# Antibody variants against a Thermosipho archease domain-containing protein

Target, an archease domain-containing protein from Thermosipho: MYREIDHTADIAFEIVNDTFLGLLEDILKIIHDTYKVENINCNIAKVQEYDIKENEDGVFDIVNDWIAAIELGYFPVKIEKDKKYKTTFCSYSKIEGETFKALTYHNLKIEKKANKLSIKVVFDI

Starting antibody Fv, with heavy and light chains each numbered sequentially: VH: QVQLVQSGAEVKKPGASVKVSCKAFGMSNTWFLIHWVRQAPGQGLEWVGWINMNSGETNYAQKFQGRVTMTRDTSISTAYMELSRLRSDDTAVYYCARSFTQILVLYIWGQGTMVTVSS VL: DIQMTQSPSSVSASVGDRVTIACRASESVDDELNWYQQRPGKAPQLLIYAASNLKSGVPSRFSGSGSGTDFTLTINSLQPEDFATYYCQQNYTSSETFGGGTKLEIK

This is the structural model for those sequences.
């Protein structure tokens, strides 16, 4: 679950989920809903594996790698965890929506409340 | 912002070795490749090889097999390229560049390191 | 290795002109063909990836086209800052190769 919040120079979202993986899945959904990518083709899928800490640095690193890969013609279609985190990328033909320049460290903090994890993410646009 | 900063210029004699460094700033992970690309004066770009910063796996252009060694130190986010048995036609600017591990687009470049081989 | 052939090796043009640069691969590289711009004394910079996609911040006067073996970089309405050498590069194989470069000189 996520919602957009007001921010004058950037775009920001508040995300609440049960798990760290869930926070990443919700950020991926934000990217999907924002970019509105067309003609995703997974016949030539690429994989990136991550050995990260489940903290703010891990979110920053993975999400900014997603943004960079999209600028190179590969859209992140799935984030999963076995022993390591893994993003699957597929090619796409064009972007119909808006794009982000980067996820910033601005107020990037994971908070735990009532058995939920929350994070505020601020993107440069 | 992510950037690659390379070591300074080197002057070497034929037969020597040179080791150039490439330090990645603005990121904490090692889930990428560092490529090395050289350019002799007035000439085009020539791919030398890459190293996987996480695994240490390397892939060298056939021309450089047996003379090039690429290494990394993950604790300081630094890649190295060593070229041995130098000859005058190894005189070039040596660039490092970053890609994803399976998306081999060179989207971030270092400033280059001039290596001059002269007797 | 896949051989990449660029033509022409150099071109002289005026501000406002349209310039076209060709790149040919010795075998199919699908759309895994990138273009780099190198200004004098500077490192190369990514211009176009996957044959036709502009890197963020690249002016829309640049365009790329092609697939398989034949690729084209086009600059519409040439500007003084476009004076540079342009390289194509295939990343279809893990042993990447560059074209020989095309030097663009502005009259």
């Amino acid at each position: 679950m996520y919602r957009e919040i007001d921010h004058t120079a950037d775009i920001a979202f508040e995300i609440v989920n049960d798990t760290f993986l869930g926070l990443l899945e919700d950020i991926l959904k934000i990217i999907h809903d924002t970019y509105k990518v067309e003609n995703i083709n997974c016949n030539i899928a690429k994989v990136q594996e991550y050995d990260i800490k489940e903290n703010e640095d891990g979110v920053f690193d993975i999400v900014n790698d997603w943004i960079a890969a999209i600028e190179l013609g590969y859209f992140p279609v799935k984030i999963e965890k076995d022993k390591k985190y893994k993003t699957t990328f597929c090619s796409y033909s064009k972007i119909e929506g808006e794009t982000f320049k980067a996820l910033t460290y601005h107020n990037l903090k994971i908070e735990k409340k009532a058995n939920k994890l929350s994070i505020k993410v601020v993107f440069d646009i | 912002q992510v950037q690659l900063v390379q070591s300074g210029a080197e002057v070497k004699k034929p037969g020597a070795s040179v080791k150039v460094s490439c330090k990645a700033f603005g990121m904490s992970n090692t889930w990428f490749l560092i490529h090395w690309v050289r350019q002799a004066p007035g000439q085009g770009l020539e791919w030398v090889g890459w190293i996987n910063m996480n695994s240490g796996e390397t892939n060298y252009a056939q021309k450089f097999q047996g003379r090039v060694t690429m290494t990394r130190d993950t604790s300081i986010s630094t890649a190295y390229m060593e070229l041995s048995r130098l000859r005058s036609d190894d005189t070039a600017v040596y660039y490092c560049a970053r890609s994803f591990t399976q998306i081999l687009v060179l989207y971030i470049w270092g400033q280059g390191t001039m290596v001059t081989v002269s007797s | 290795d896949i051989q990449m052939t660029q033509s022409p090796s150099s071109v002289s043009a005026s501000v406002g002109d349209r310039v076209t640069i060709a790149c040919r691969a010795s075998e199919s590289v699908d759309d895994e063909l990138n273009w780099y711009q190198q200004r004098p004394g500077k490192a190369p910079q990514l211009l176009i990836y996957a044959a036709s996609n502009l890197k963020s911040g690249v002016p829309s006067r640049f365009s790329g086209s092609g697939s398989g073996t034949d690729f084209t970089l086009t600059i519409n309405s040439l500007q003084p800052e476009d004076f540079a050498t342009y390289y194509c590069q295939q990343n279809y194989t893990s042993s990447e190769t560059f074209g020989g470069g095309t030097k663009l000189e502005i009259k």

All structures and binding outcomes here are computed predictions, not measurements.

1. Would light Tyr49→Arg disrupt predicted binding? Result: Yes, it is predicted to weaken binding. This framework tyrosine lies against target Glu71, Leu72 and Gly73 and hydrogen-bonds to the Glu71 backbone. The variant cannot be placed reliably, so lost ring packing is only a possible cause. The starting design remains the incumbent.

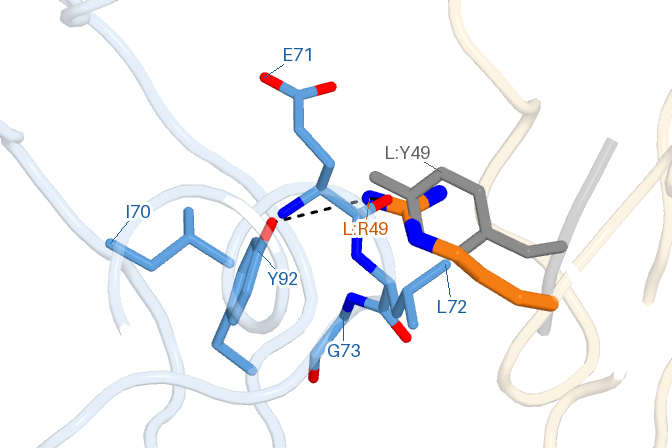
Light Tyr49→Arg, with the old side chain gray, the new one orange, and target residues including Glu71, Leu72 and Gly73 blue. Throughout, dashed lines are the polar contacts of just the one model drawn; the text goes by what most predictions agree on, which may be fewer bonds.

2. Do heavy Ser28→Lys and Trp31→Tyr raise predicted binding? Result: They don't; the prediction falls sharply. In the incumbent's CDR-H1, Ser28 hydrogen-bonds to target Asp61, while Trp31 makes a backbone hydrogen bond to target Gln48 and covers Glu49, Tyr50 and Asp51. The variant has no dependable pose, and neither replacement can be blamed alone.

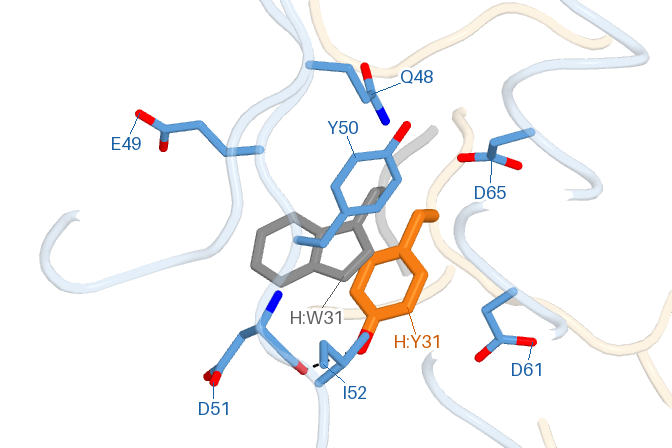
Heavy Trp31→Tyr near target Gln48 through Ile52, Asp61 and Asp65.

3. With heavy Trp31→Thr and Phe100→Lys, is the antibody predicted to bind more tightly or more loosely than the incumbent? Result: Much more loosely, by prediction. Phe100, in CDR-H3, rests on the target helix at Asp65, Ala68, Ala69 and Leu72. Removing both aromatic side chains probably sacrifices considerable packing, although the new contacts are uncertain.

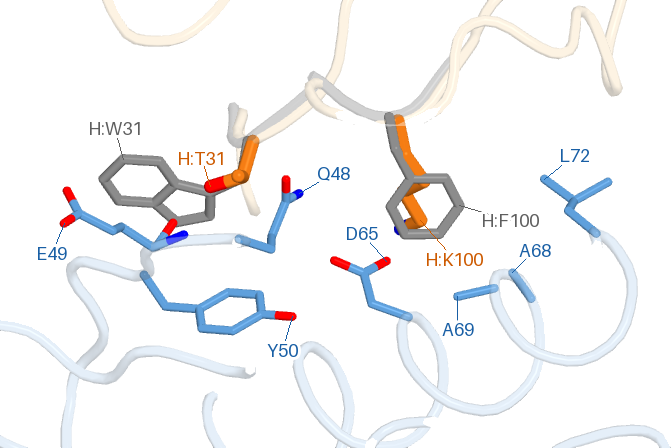
Heavy Trp31→Thr and Phe100→Lys laid onto the incumbent's pose, near target Gln48, Tyr50, Asp65 and Leu72.

4. Should we expect heavy Val105→Ile to leave binding intact, or change it? Result: Expect a change for the better. This CDR-H3 valine sits against target Leu72, which isoleucine only grazes. Elsewhere, heavy Trp31 trades contact with target Asp51 for Ile62. That more hydrophobic partner may help, but the local contacts do not explain the gain. This variant becomes the incumbent.

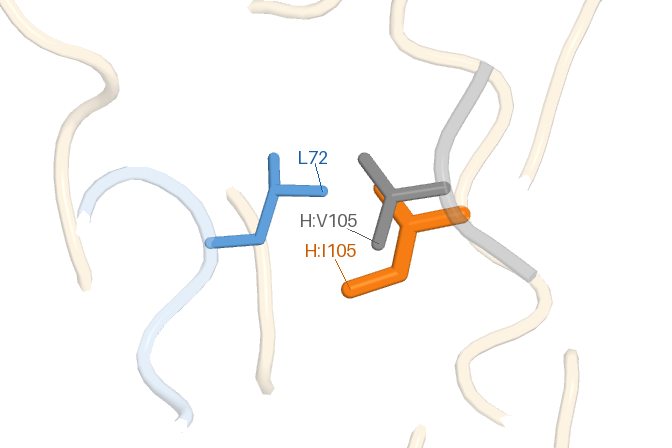
Heavy Val105→Ile beside target Leu72.

5. How does light Tyr49→Arg with light Lys55→Leu stack up against the incumbent? Result: Ahead of it in predicted binding. Arg49 keeps the tyrosine's contacts with target Leu72 and Gly73, and exchanges packing against Glu71 for a hydrogen bond to its backbone. In CDR-L2, Leu55 leans on target Glu71, where lysine had no lasting contact. Arg49 alone fared worse in round 1, so removing a nearby positive charge may help accommodate it, though neither replacement is isolated on this background. Both are carried forward.

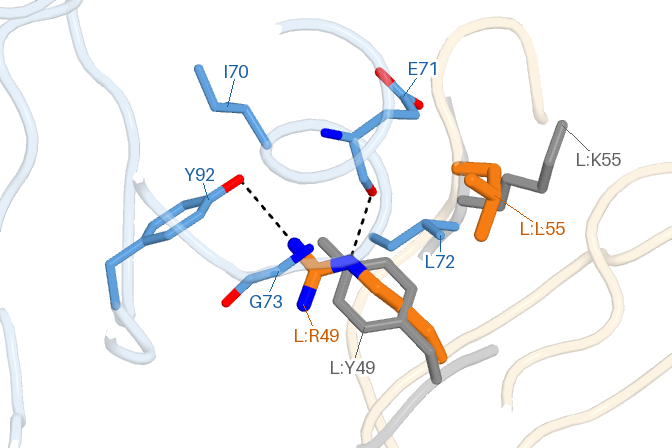
Light Tyr49→Arg and Lys55→Leu near target Glu71, Leu72 and Gly73.

6. Would heavy Phe100→Leu and Thr101→Ser disrupt predicted binding? Result: Yes, modelled binding suffers badly. Leu100 retains target Ala68, Ala69 and Leu72 but loses Asp65. Ser101 hardly reaches target Gln48, which threonine held through backbone and side-chain hydrogen bonds. Heavy Trp31 and Gln102 also lose hydrogen bonds to that strand, suggesting that the smaller pair seats the loops less well.

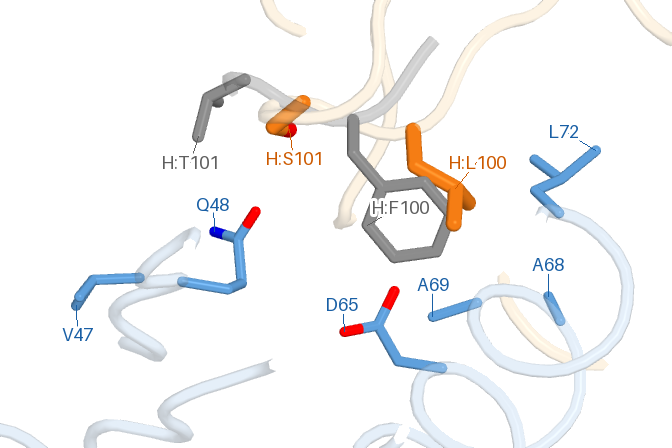
Heavy Phe100→Leu and Thr101→Ser near target Gln48, Asp65, Ala68, Ala69 and Leu72.

7. Do heavy Trp31→His and Gln102→Met raise predicted binding? Result: They don't; the prediction is about flat. His31 keeps the backbone bond to target Gln48 and contact with Tyr50, exchanging Ile52, Asp61 and Ile62 for Glu49 and Asp51. In CDR-H3, Met102 loses glutamine's hydrogen bond to the target Val47 backbone but gains a backbone bond to Lys46 and contact with Phe89. Gains and losses may cancel, and the incumbent stays.

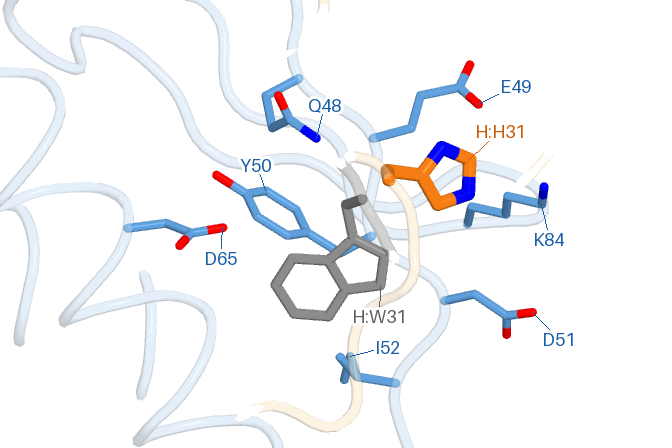
Heavy Trp31→His alongside target Gln48 through Ile52.

8. Is the heavy Arg98→Trp variant predicted to bind more tightly or more loosely than the incumbent? Result: Far more loosely in the model. Arg98, in CDR-H3, forms a salt bridge with Asp65 on the target helix. Neutral tryptophan merely brushes that carboxylate, so the missing charge pair is the likely cause.

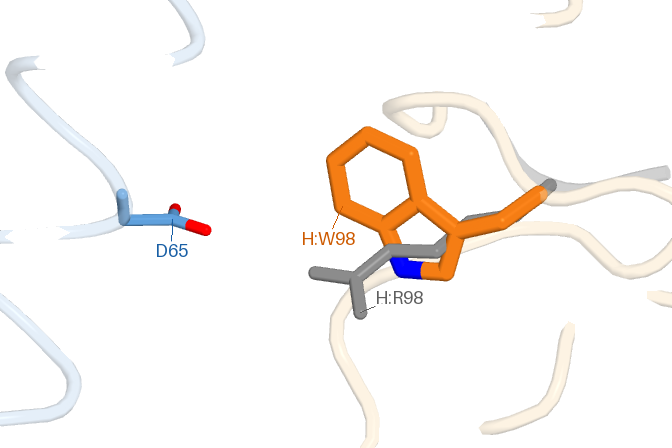
Heavy Arg98→Trp beside target Asp65.

9. Should we expect heavy Phe100→Trp to leave binding intact, or change it? Result: Expect a large change for the worse. The bigger ring hydrogen-bonds to target Asp65 and reaches Lys46 and Phe89, but leaves Ala68 and Leu72. Heavy Thr101 and Gln102 each lose a hydrogen bond to the target strand. The extra bulk seems to spoil the neighbouring fit.

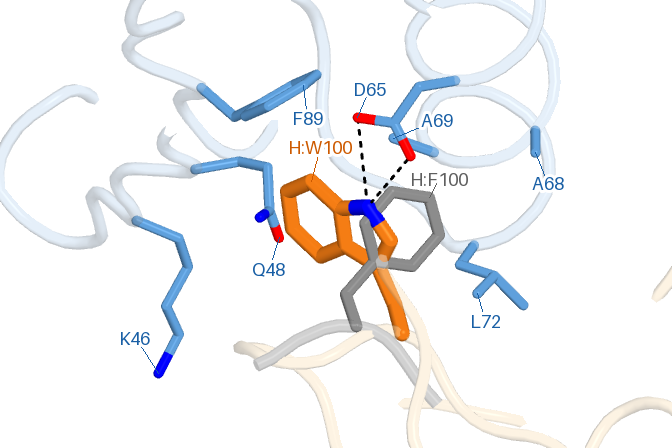
Heavy Phe100→Trp among target Lys46, Asp65, Ala68, Leu72 and Phe89.

10. How does heavy Gln102→Leu stack up against the incumbent? Result: Behind it in predicted binding. Leucine still meets target Lys46 but loses Val47, whose backbone its nonpolar side chain cannot hydrogen-bond to. Heavy Trp31 and Thr101 also lose backbone bonds to target Gln48. Unlike methionine in round 7, leucine gains nothing in return, which may explain the difference.

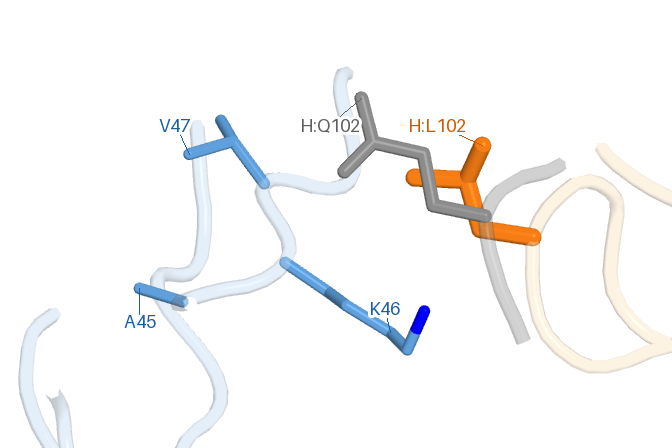
Heavy Gln102→Leu beside target Ala45, Lys46 and Val47.

11. Would heavy Phe100→Lys alone disrupt predicted binding? Result: Yes, the computed loss is severe. No trustworthy pose emerges. Despite nearby target Asp65, a flexible, charged side chain is probably a poor substitute for a ring covering nonpolar Ala68, Ala69 and Leu72.

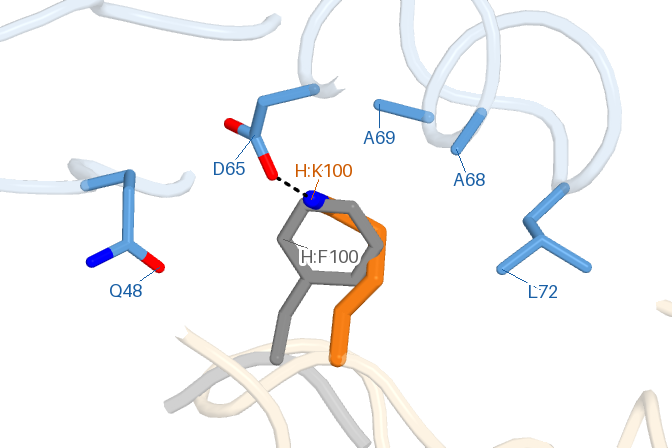
Heavy Phe100→Lys near target Asp65, Ala68, Ala69 and Leu72.

12. Does heavy Phe32→Ala raise predicted binding? Result: It does, and the predicted gain is large. This CDR-H1 phenylalanine only skims target Gln48, and alanine makes no persistent contact. Its neighbour, heavy Trp31, however, gains packing against target Gln48 and a hydrogen bond to Asp65. Removing the ring may let the tryptophan settle more closely. Ala32 joins the incumbent.

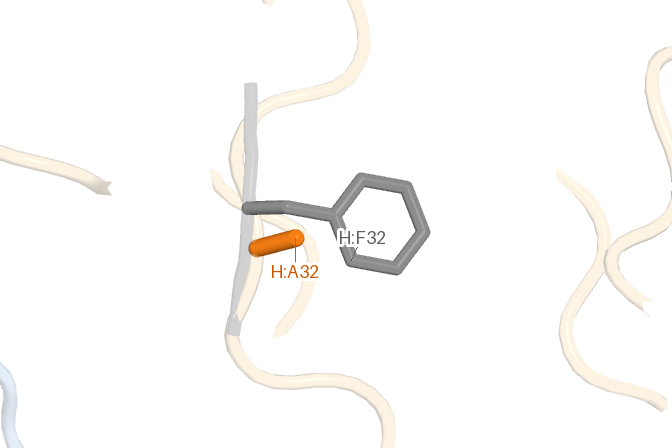
Heavy Phe32→Ala, with no target residue close enough to draw.

13. Is the light Val29→Ile variant predicted to bind more tightly or more loosely than the incumbent? Result: Neither; it is expected to bind about as well. Neither side chain at this CDR-L1 position steadily engages the target, so an extra carbon plausibly matters little. Valine stays.

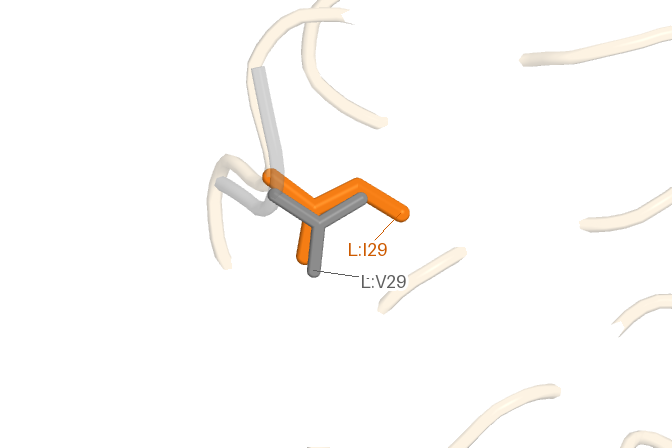
Light Val29→Ile, with no target residue near enough to show.

14. Should we expect heavy Arg98→Pro and light Ser56→Thr to leave binding intact, or change it? Result: Expect it to become much worse. Proline loses the salt bridge to target Asp65. In CDR-L2, Thr56 keeps serine's side-chain hydrogen bond to target Glu71 but not its backbone bond. The pose shifts: heavy Asn29 and Thr30 pick up contacts, while heavy Trp31 stops packing against target Gln48 and Tyr50. Round 8 makes the salt bridge a suspect, but the two replacements are not separated here.

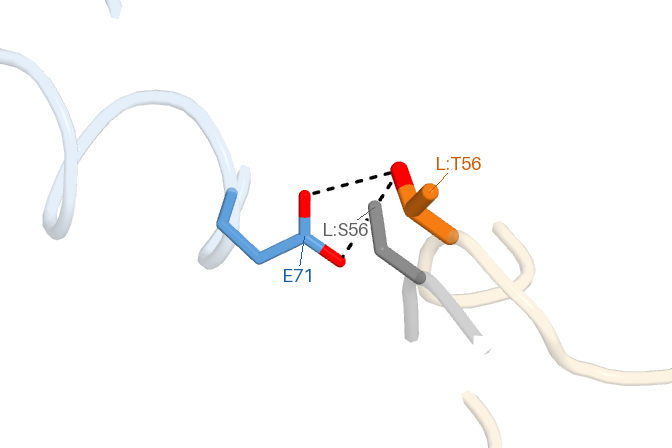
Light Ser56→Thr beside target Glu71.

15. How does heavy Ser28→Thr stack up against the incumbent? Result: Roughly level in predicted binding. Serine now has only glancing contact with target Asp61, as does the chemically similar threonine. Heavy Thr101 gains a hydrogen bond to the target Val47 backbone without evident benefit. Serine is retained.

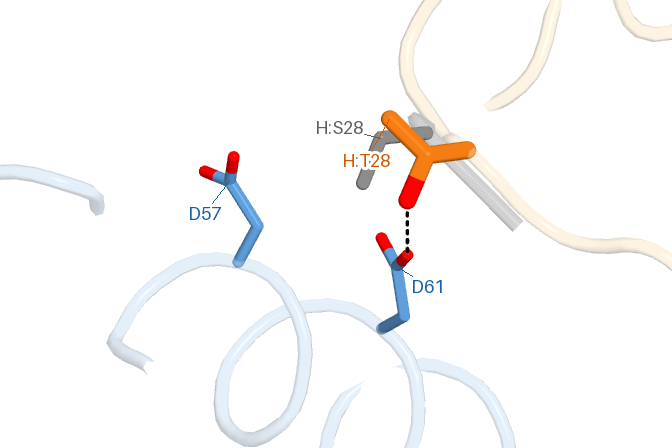
Heavy Ser28→Thr near target Asp57 and Asp61.

The best design overall is the incumbent from round 12, carrying heavy Phe32→Ala and Val105→Ile with light Tyr49→Arg and Lys55→Leu. It is predicted to bind far better than the start, with a confidently modelled interface.

Its sequence: VH: QVQLVQSGAEVKKPGASVKVSCKAFGMSNTWALIHWVRQAPGQGLEWVGWINMNSGETNYAQKFQGRVTMTRDTSISTAYMELSRLRSDDTAVYYCARSFTQILILYIWGQGTMVTVSS VL: DIQMTQSPSSVSASVGDRVTIACRASESVDDELNWYQQRPGKAPQLLIRAASNLLSGVPSRFSGSGSGTDFTLTINSLQPEDFATYYCQQNYTSSETFGGGTKLEIK

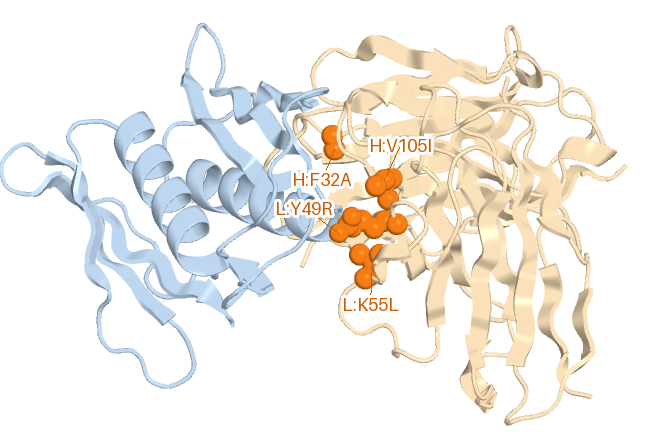
The whole final complex, with the target pale blue, the antibody pale orange and side chains that differ from the start as orange spheres.

The predictions favor a CDR-H3 that grips both a helix and a strand of the target. On the helix, they favor positively charged heavy Arg98 opposite Asp65 and the phenyl ring of heavy Phe100 over Ala68, Ala69 and Leu72. Heavy Ile103, Ile105 and Tyr107 add hydrophobic cover around that leucine. On the strand, polar heavy Thr101 and Gln102 supply hydrogen bonds to target Gln48 and Val47.

In CDR-H1, the favored pairing is aromatic heavy Trp31 beside a small residue at 32, although heavy His31 with Met102 is tolerated in round 7. Around target Glu71, the predictions favor light Arg49 together with nonpolar Leu55, plus hydrogen bonds from light Ser56. They argue against lysine or tryptophan at heavy 100, shrinking heavy 100 and 101 together, leucine at heavy 102, giving up the heavy 98 salt bridge, and introducing light Arg49 alone.